User: I'm studying a 65-residue minibinder against TssL, long form, a type VI secretion system protein from *Rhizobium ruizarguesonis*.
Target sequence, possibly one domain of the protein: PPPPQQVKTPSRPDNLLAFLQPEVEKKLVTLSDSNGRLLVRISNSGLFATGSAEVSQKFHDLLQRIGGALAAENFRAVVVGYTDNVPIRTVQFPSNWHLSEARAKAVGEILSSFTGPGAILTEGRADTDPITANDTPEGREMNRRTEILVLTDPSERLNDAGLTTPRQAEMPDEPTVPAAGGGSR
Starting binder: MERRLSARVGGNEYIFVFRLSEDGKDVELLYVEFAGKKLTKKDSKFDRLKVIFEFLVAQALAESQ

Folding the sequences together gives this model.
Amino acid sequence: PPPPQQVKTPSRPDNLLAFLQPEVEKKLVTLSDSNGRLLVRISNSGLFATGSAEVSQKFHDLLQRIGGALAAENFRAVVVGYTDNVPIRTVQFPSNWHLSEARAKAVGEILSSFTGPGAILTEGRADTDPITANDTPEGREMNRRTEILVLTDPSERLNDAGLTTPRQAEMPDEPTVPAAGGGSR
Amino acid sequence: MERRLSARVGGNEYIFVFRLSEDGKDVELLYVEFAGKKLTKKDSKFDRLKVIFEFLVAQALAESQ
């Protein structure tokens, strides 16, 4: 029997969801779909070593597959880095804002190598917007994550993407795009 | 035998030239045509195009069901 006549238009999130099911089954990512936006969530504990923003070789294949799919669908995305509430302070990363921003940028560079410039925005948000309480090790593990919000509507702008809590960053201390300032994040 | 799949990626049109194994279970990308040129494994962009191709094949298989 032929497929249903409801042939999907190009550029739809269902293809990306199906494409990433092997990684979901391996528990490398979780996916959620809300209002036509796809959220891809990756735990930082496998993605980065403690205190590092270098992407683990184990996750390069996953990120390349995500990047390739975004490019093929002409989707845009916002990559957001998060930490738990435990402060870090090293010479390389003076705060959780600096660490989360560097991690988001590292992931975003891999994705943008497929999509080209302009399709990927990156942001560090430190320990804001926890997805569960930080008072247990398991909760902190869940909060240590990188999220990729896939924008499937071509009219939606990157900086208006509306992550789960899309308001001004709580005090972006260092600028992102072109200003110096504290954004951190 | 060679097969062709065209796709527009980032405003550029690519033609992926590939073949299926005899059992039809494996797909091998042979080269990509872009702007009248063949891009092969020797080109630095080939590996990225291959990843994109793999997504397009997965999409095409799902749609044929």
């Amino acid at each position: 029997p032929p497929p249903p006549q409801q042939v999907k238009t190009p550029s739809r999130p269902d293809n990306l969801l199906a494409f990433l099911q092997p990684e979901v089954e391996k528990k490398l990512v979780t996916l959620s779909d809300s209002n036509g936006r796809l959220l891809v969530r990756i735990s930082n504990s496998g993605l980065f070593a403690t205190g590092s923003a270098e992407v683990s070789q184990k996750f390069h294949d996953l990120l390349q597959r995500i990047g390739g799919a975004l490019a093929a669908e002409n989707f845009r995305a916002v990559v957001v880095g998060y930490t738990d509430n435990v402060p870090i302070r090293t010479v390389q990363f003076p705060s959780n804002w600096h660490l989360s921003e560097a991690r988001a940028k590292a992931v975003g560079e891999i994705l943008s190598s497929f999509t080209g410039p302009g399709a990927i925005l990156t942001e560090g948000r430190a320990d804001t917007d926890p997805i569960t309480a930080n008072d247990t090790p398991e909760g902190r593990e869940m909060n240590r994550r990188t999220e990729i919000l896939v924008l499937t509507d071509p009219s939606e702008r990157l900086n208006d993407a509306g992550l789960t809590t899309p308001r001004q960053a709580e005090m972006p201390d260092e600028p992102t795009v072109p200003a110096a300032g504290g954004g951190s994040r | 035998m060679e097969r062709r799949l065209s796709a527009r990626v980032g405003g550029n049109e690519y033609i992926f030239v590939f073949r299926l194994s005899e059992d039809g279970k494996d797909v091998e990308l042979l080269y990509v045509e872009f702007a009248g040129k063949k891009l092969t494994k020797k080109d630095s962009k080939f590996d990225r195009l291959k990843v994109i191709f793999e997504f397009l094949v997965a999409q095409a298989l799902a749609e044929s069901q």
Where does the binder sit?

Reply: On a mostly helical surface of the target. Its middle is small and greasy, with Gly68, Ala69, Ala71 and Ala72 between the rings of Phe19 and Phe114. Polar residues lie around it: Asn15, Gln64, Arg65, Glu73 and, in a loop, Asn74. The binder lays one long helix here, and the backbone of its first strand and the following loop hydrogen-bonds to Asn74. All of this, structures and binding effects alike, is computed, not measured, and could be wrong.

User: Take the first design, R8N with V51F. What do the old residues do?

Reply: Arg8, on the binder's first strand, hydrogen-bonds to target Asn74 through its backbone. Val51, on the helix, touches only Phe114. The double mutation is predicted to stabilize the complex, so it becomes the parent. Asn8 keeps the backbone bond, while Phe51 reaches Gln64 and Arg65 as well as Phe114. The larger aromatic side chain probably helps by covering more of the target, though the two changes aren't separated.

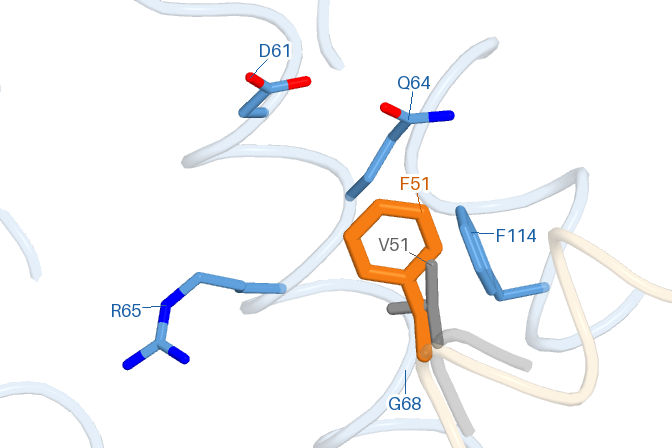
V51F beside target Gln64, Arg65 and Phe114, with the old side chain in gray, the new one in orange and the target in blue. Here and below, any dashes link polar atoms that lie close in one sampled model; some don't hold up in repeat predictions, and the text doesn't count them.

User: Next, I15V and E63Q. Ile15 is on the second strand and Glu63 is near the end of the helix. Does either touch the target?

Reply: Neither has a steady contact in the parent. The design scores level with it, and the parent stays. Val15 and Gln63 make no steady contact either, which probably explains why so little changes.

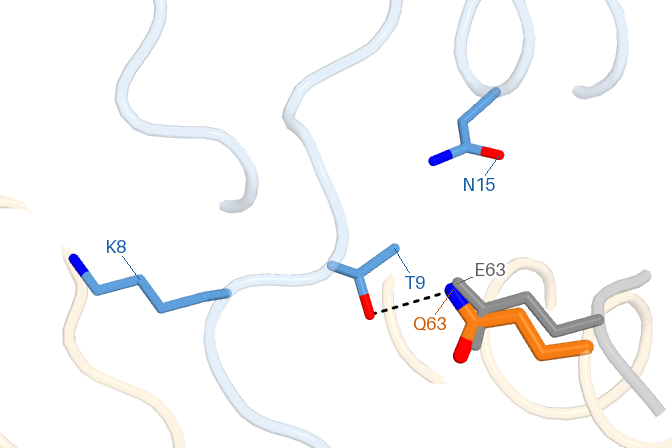
E63Q near target Lys8, Thr9 and Asn15.

User: What about F51M plus L56F? That trades the new aromatic for a flexible chain and puts a ring further along the helix.

Reply: In the parent, Phe51 lies against Gln64, Arg65 and Phe114, and Leu56 against Ala72. This design falls far below the parent in silico and is dropped. The model no longer places the binder with any confidence, so there are no new contacts to interpret. Leu56 faces a small alanine, so a bulky ring may fit poorly there, but either mutation could be to blame.

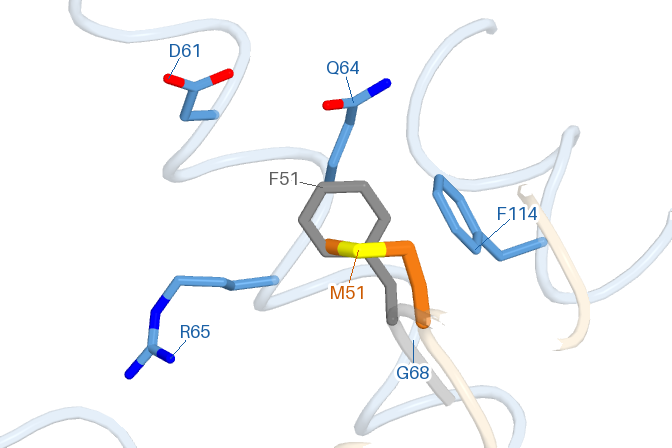
F51M near target Gln64, Arg65 and Phe114.

User: Now the strand: N8E and V9W.

Reply: Asn8 offers its backbone to Asn74, and Val9 rests on Ala71. Together the mutations are predicted to destabilize the complex severely, and the parent is kept. Again no trustworthy placement remains. Tryptophan is much larger than valine and may be too big beside Ala71, but the pair can't show whether it or Glu8 does the harm.

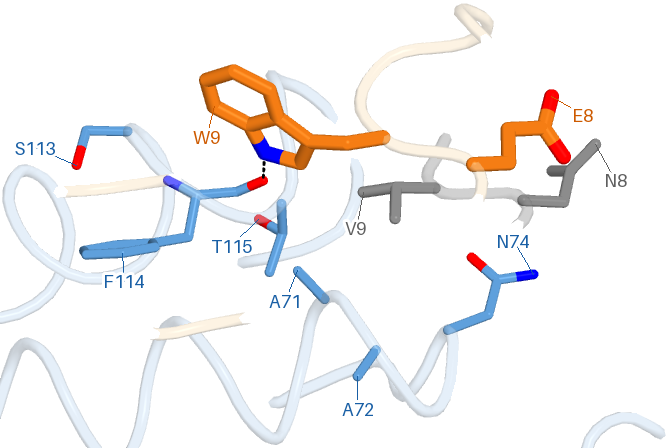
N8E and V9W near target Ala71, Ala72 and Asn74.

User: Back on the helix, R48K comes with A58F. One keeps a positive charge, and the other turns a tiny side chain into a ring.

Reply: Arg48 sits against Ser113 and Phe114, and Ala58 meets Phe19. The design outperforms the parent in silico and replaces it. Lys48 still touches Phe114, and its side chain hydrogen-bonds to the backbone of Ser113. Phe58 covers Ala18 as well as Phe19, while Gln59 loses its contact with Asn15. The added greasy surface at 58 is a likely reason for the gain, but the effect belongs to the pair.

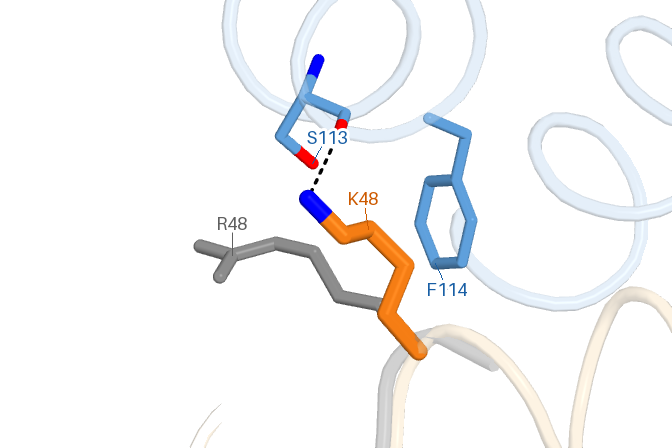
R48K at target Ser113 and Phe114.

User: How about L5Y and F51L on that new parent?

Reply: Leu5, on the first strand, touches the target's Val7, and Phe51 still covers Gln64, Arg65 and Phe114. The design underperforms in silico and isn't carried forward. The binder also settles in a different pose. There, Tyr5 contacts Leu20 and hydrogen-bonds to its backbone, while Leu51 lies among Ala69, Leu70, Phe75 and Val150. With the whole binder moved, the drop can't be pinned on either side chain.

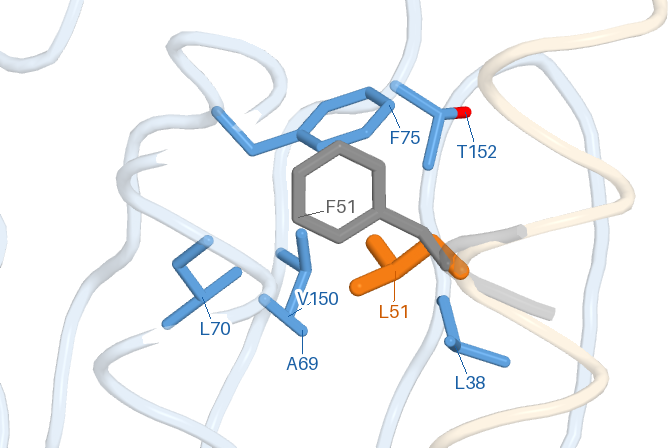
F51L among target Ala69, Leu70, Phe75 and Val150, with the old binder laid onto the new pose.

User: Then F55Y with Q59R, one helical turn apart. What is there to begin with?

Reply: Phe55 is central, touching Asn15, Phe19, Ala69, Ala72 and Glu73. Gln59 hydrogen-bonds to Glu73. The double mutation is predicted to boost binding, and it becomes the parent. Tyr55 keeps all those contacts, adds Leu16 and hydrogen-bonds to Glu73. Arg59 forms a salt bridge with Glu73 and also touches Asn15. Pairing a positive charge with the target's acidic residue plausibly helps, as may the tyrosine's hydroxyl, but their shares are unknown.

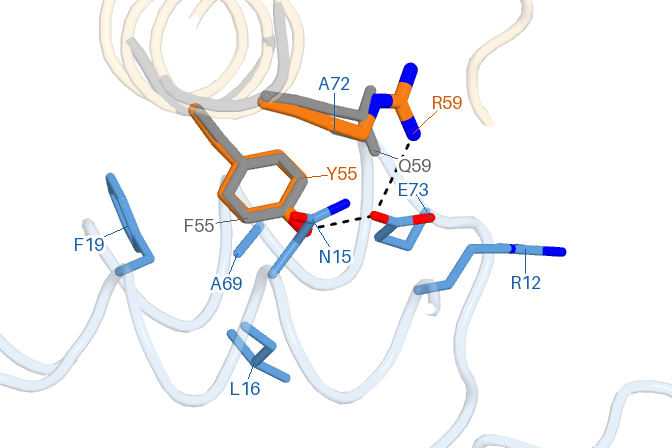
F55Y and Q59R around target Asn15, Phe19 and Glu73.

User: What happens with F51P and F58S? Both remove a ring.

Reply: Phe51 covers Gln64, Arg65 and Phe114, and Phe58 covers Ala18 and Phe19. This design scores below the parent, which stays. Pro51 loses Arg65 and Ser58 loses Ala18, while Lys48 trades its packing against Ser113 for a hydrogen bond to it. Losing two greasy rings at once is a likely cause, and proline also tends to disrupt helices.

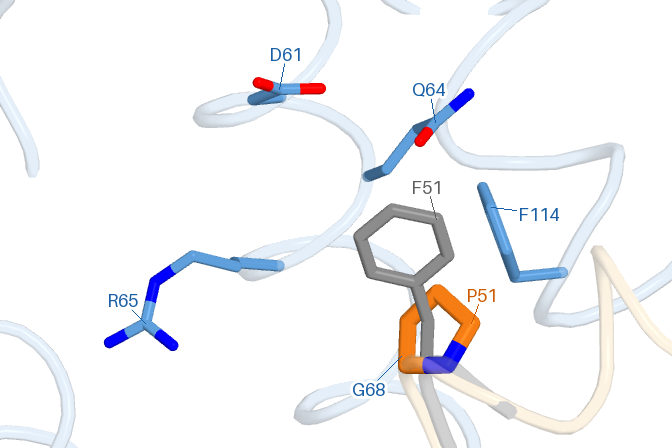
F51P near target Gln64, Arg65 and Phe114.

User: K48R and E63Q next. Arginine returns at 48, and the end of the helix loses a negative charge.

Reply: Lys48 rests on Ser113 and Phe114, and Glu63 now hydrogen-bonds to Asn15. Predicted binding is about unchanged, so the parent holds. Arg48 keeps both neighbors and hydrogen-bonds to the backbone of Ser113, whereas Gln63 has only a faint contact with Asn15. Lysine and arginine are both long and positively charged, which may be why they exchange so easily here.

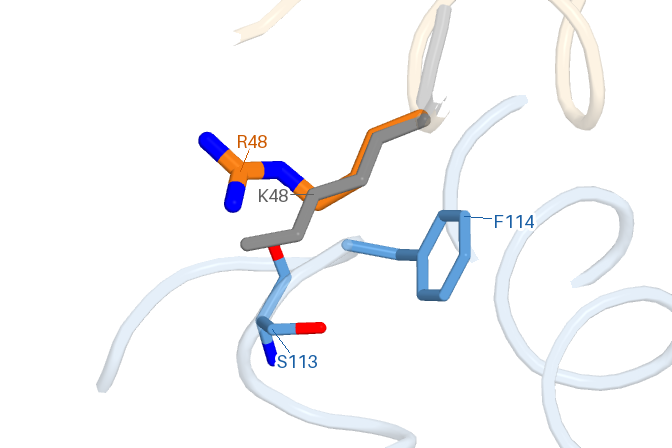
K48R at target Ser113 and Phe114.

User: And N8H with F51L? This time leucine at 51 comes without the change at 5.

Reply: Asn8 gives its backbone hydrogen bond to Asn74, and Phe51 has its usual three neighbors. The design scores about even with the parent and isn't adopted. His8 keeps the backbone bond. Leu51 still reaches Gln64 and Phe114 but loses Arg65. Leucine is smaller than phenylalanine but still greasy, which may be enough in this pose.

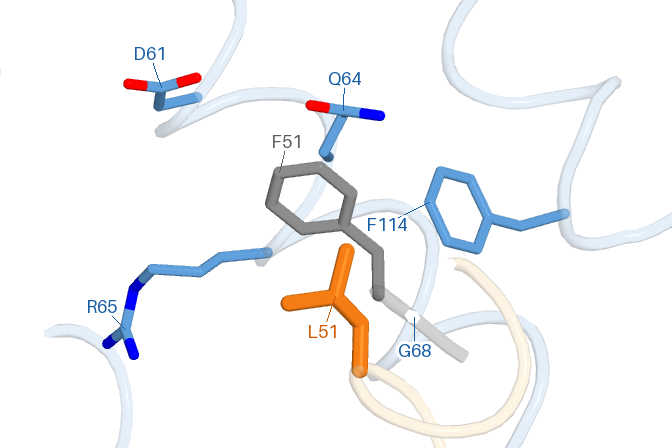
F51L near target Gln64, Arg65 and Phe114.

User: Try I52F and A62E. Ile52 looks toward the small residues, doesn't it?

Reply: Yes, it rests on Gly68, Ala71 and Ala72, while Ala62 only grazes Asn15. The pair is predicted to diminish binding, and the parent remains. Phe52 keeps Gly68 and Ala71 but swaps Ala72 for Phe114, and Glu62 has no steady contact. Elsewhere, Gly10 loses its backbone bond to Asn74, Lys48 its contact with Ser113, and Arg59 its packing on Glu73, though Val9 gains Ala72. A ring may be too bulky for this shallow, alanine-lined spot.

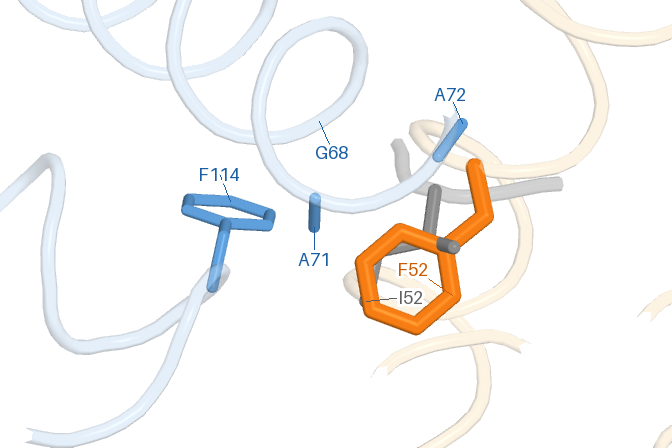
I52F near target Gly68, Ala71, Ala72 and Phe114.

User: What if position 51 becomes charged: F51D, together with E63V?

Reply: Phe51 spans Gln64, Arg65 and Phe114, and Glu63 hydrogen-bonds to Asn15. The double mutation is predicted to destabilize the complex, so it goes no further. Asp51 keeps only Phe114, and Val63 makes just a weak contact with Thr9. A small, charged side chain is a poor partner for a phenylalanine ring, which probably contributes, as may the lost bond at 63.

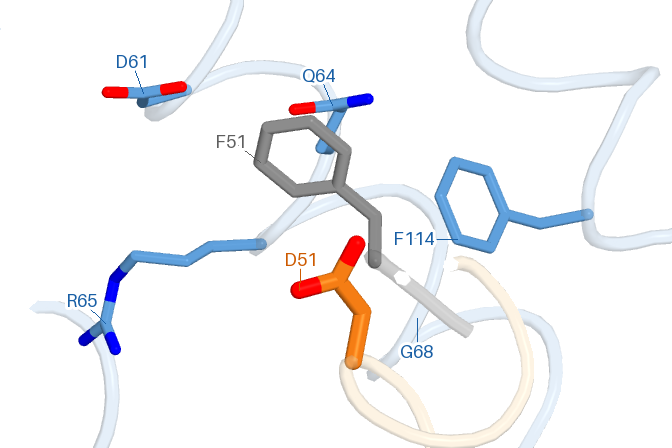
F51D near target Gln64, Arg65 and Phe114.

User: I52M with Y55K changes two neighbors of the greasy middle. How does that go?

Reply: Ile52 covers Gly68, Ala71 and Ala72. Tyr55 touches Asn15, Leu16, Phe19, Ala69, Ala72 and Glu73, and hydrogen-bonds to Glu73. The design scores far below the parent and is set aside. Its placement can't be trusted, so no new contacts can be read. Putting a charged lysine where an aromatic ring met greasy residues is a plausible cause, but Met52 isn't cleared.

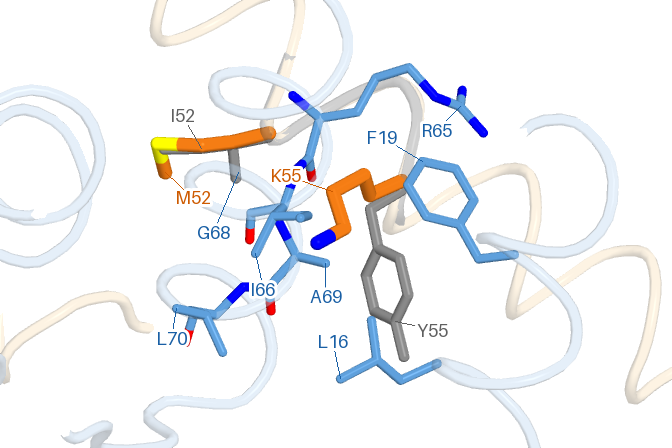
I52M and Y55K near target Phe19, Gly68 and Ala69, with the variant laid onto the earlier design's pose.

User: Here's a gentler-looking pair: F51Y and I52V.

Reply: The starting contacts are the same: Phe51 on Gln64, Arg65 and Phe114, and Ile52 on Gly68, Ala71 and Ala72. In silico this one matches the parent without displacing it. Tyr51 keeps all three neighbors, adds Asp61, and hydrogen-bonds to both Asp61 and Gln64. Val52 loses Ala71. The new polar bonds may offset the smaller side chain at 52, or neither change may matter much.

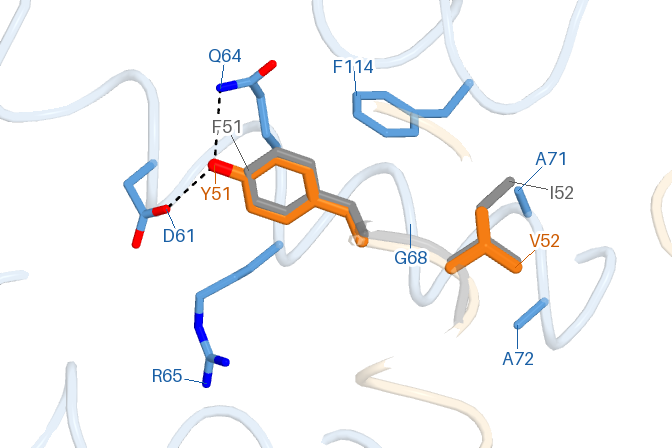
F51Y and I52V near target Asp61, Gln64, Gly68 and Ala72.

User: Then F51V plus Y55W: a smaller side chain at 51, a larger ring at 55.

Reply: Phe51 and Tyr55 hold the contacts already described. The design underperforms the parent, which is retained. Val51 loses Arg65, while Trp55 keeps every contact of Tyr55, including the hydrogen bond to Glu73. Around them, Ile52 loses Ala71 and Ala72, Arg59 loses Asn15, and Phe58 gains Asn15. The bulkier tryptophan may push its neighbors out of place, though the smaller Val51 could also account for the drop.

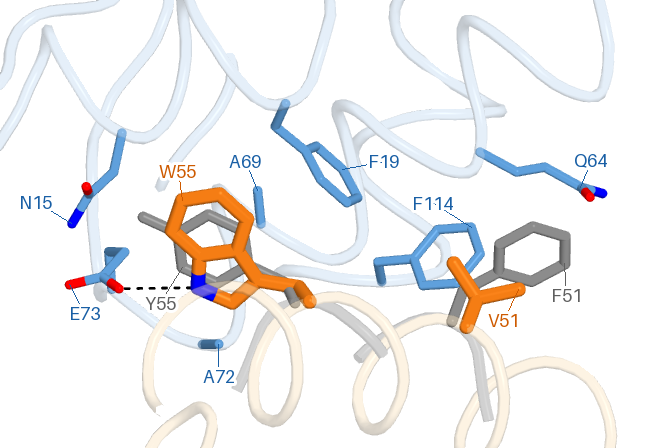
F51V and Y55W near target Asn15, Phe19, Gln64 and Glu73.

User: K48H and E54D? I haven't heard about Glu54 yet.

Reply: Glu54 is on the helix, touching Phe19 and forming a salt bridge with Arg65. Lys48 rests on Ser113 and Phe114. The predicted effect is close to nil, and the parent stays. His48 keeps both neighbors and hydrogen-bonds to Ser113. Asp54, one carbon shorter, loses the salt bridge and most of its contact with Phe19. That salt bridge may therefore be worth little, unless His48 makes up for it.

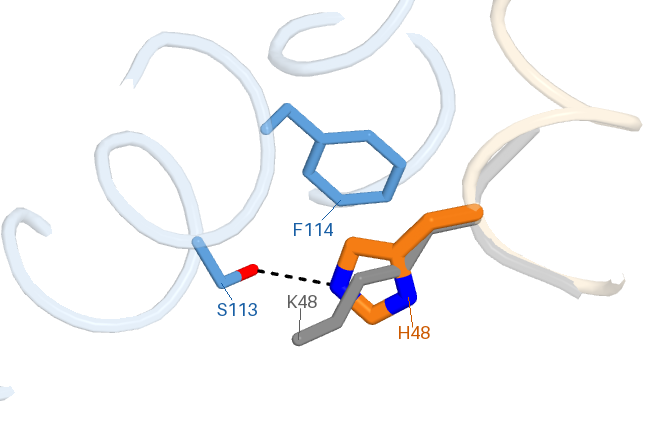
K48H at target Ser113 and Phe114.

User: Now K48W with Y55K, so the aromatic moves from one position to the other.

Reply: Lys48 sits on Ser113 and Phe114, and Tyr55 fills the central site. The swap is predicted to weaken binding drastically, and it is rejected. The binder shifts to another pose, in which Trp48 takes over all of Tyr55's old contacts, even the hydrogen bond to Glu73, and Lys55 touches only Asn15. Filling the central site evidently isn't enough in the model. The rest of the helix probably has to fit as well.

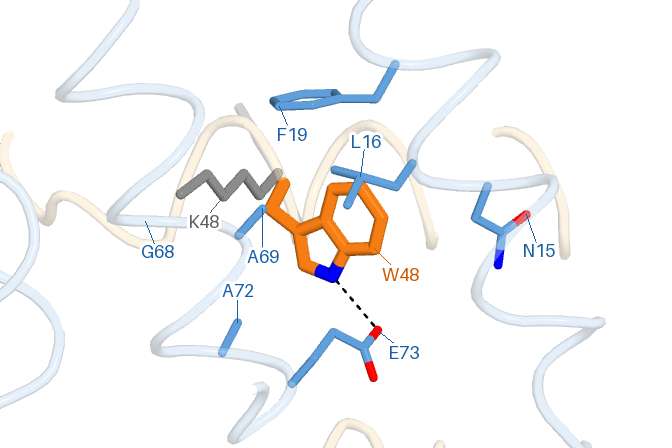
K48W among target Asn15, Phe19, Ala69 and Glu73, with the old binder laid onto the new pose.

User: And Y55Q with A62K? Glutamine could still hydrogen-bond.

Reply: It does. Tyr55 has its six neighbors and its bond to Glu73, while Ala62 is only lightly in contact with Asn15. Even so, the design is predicted to destabilize the complex by a wide margin, and the parent stands. Gln55 keeps Phe19, Ala69, Ala72 and the bond to Glu73 but loses Asn15 and Leu16. Lys62 makes a slight contact with Ala18, Glu63 loses its bond to Asn15, and Arg4 and Leu5 pick up contacts with Pro4 and Gln5. These shifts look modest for so large a drop. The missing aromatic ring is the likeliest reason, with Lys62 a possible contributor.

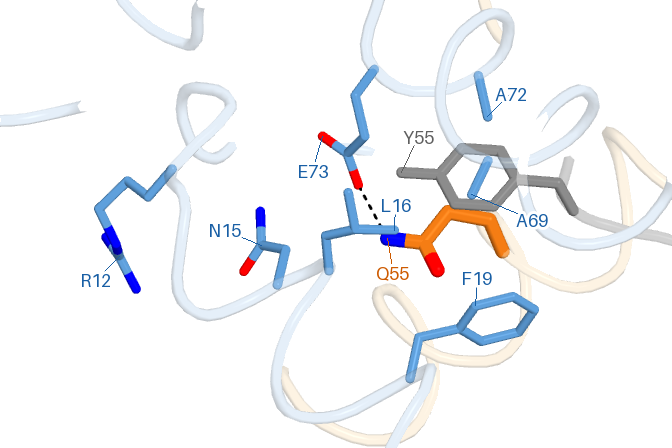
Y55Q near target Asn15, Leu16, Phe19 and Glu73.

User: Which design ends up best, and how does it compare with the start?

Reply: The parent that came out of F55Y and Q59R is the best overall. It carries R8N, R48K, V51F, F55Y, A58F and Q59R, and it scores far above the starting design, with a confidently predicted interface.
Best design: MERRLSANVGGNEYIFVFRLSEDGKDVELLYVEFAGKKLTKKDSKFDKLKFIFEYLVFRALAESQ

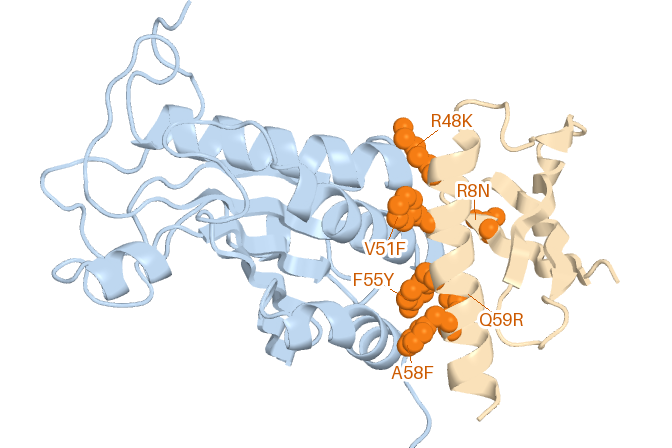
The whole complex, target in pale blue and binder in pale orange, with the side chains that differ from the start as orange spheres.

User: So what does this target want from a binder?

Reply: The predictions favor a helix with a greasy, aromatic face and polar residues at its edges. Position 55 is the center. It wants a ring that fits among Phe19, Ala69 and Ala72, and tyrosine also bonds to Glu73. Lysine or glutamine there goes with the largest losses, and tryptophan with a smaller one, always alongside a second mutation.

Position 51 favors phenylalanine or tyrosine against Phe114 and Gln64. Leucine gives mixed results, and the designs with valine, proline, aspartate or methionine replacing Phe51 all do worse, though never as single changes. Position 58 appears to favor phenylalanine over alanine or serine, to cover Phe19.

Position 52 faces glycine and alanines and suits a medium-sized, branched side chain. Isoleucine and valine both work, while the designs with phenylalanine or methionine fall behind. Leu56 and Val9 also face alanines, and the designs that put large rings there fail badly, so avoid bulk at these spots.

At the edges, an arginine at 59 can pair with Glu73, though its own share of the gain is unproven. Position 48 tolerates lysine, arginine or histidine beside Ser113 and Phe114. At 54 and 63, small changes that weaken polar contacts cost little. On the strand, position 8 bonds to Asn74 through its backbone, so arginine, asparagine and histidine all keep that bond, while glutamate appears only in a failed pair. Above all, keep the helix in its pose: both designs that shift to a different one score lower.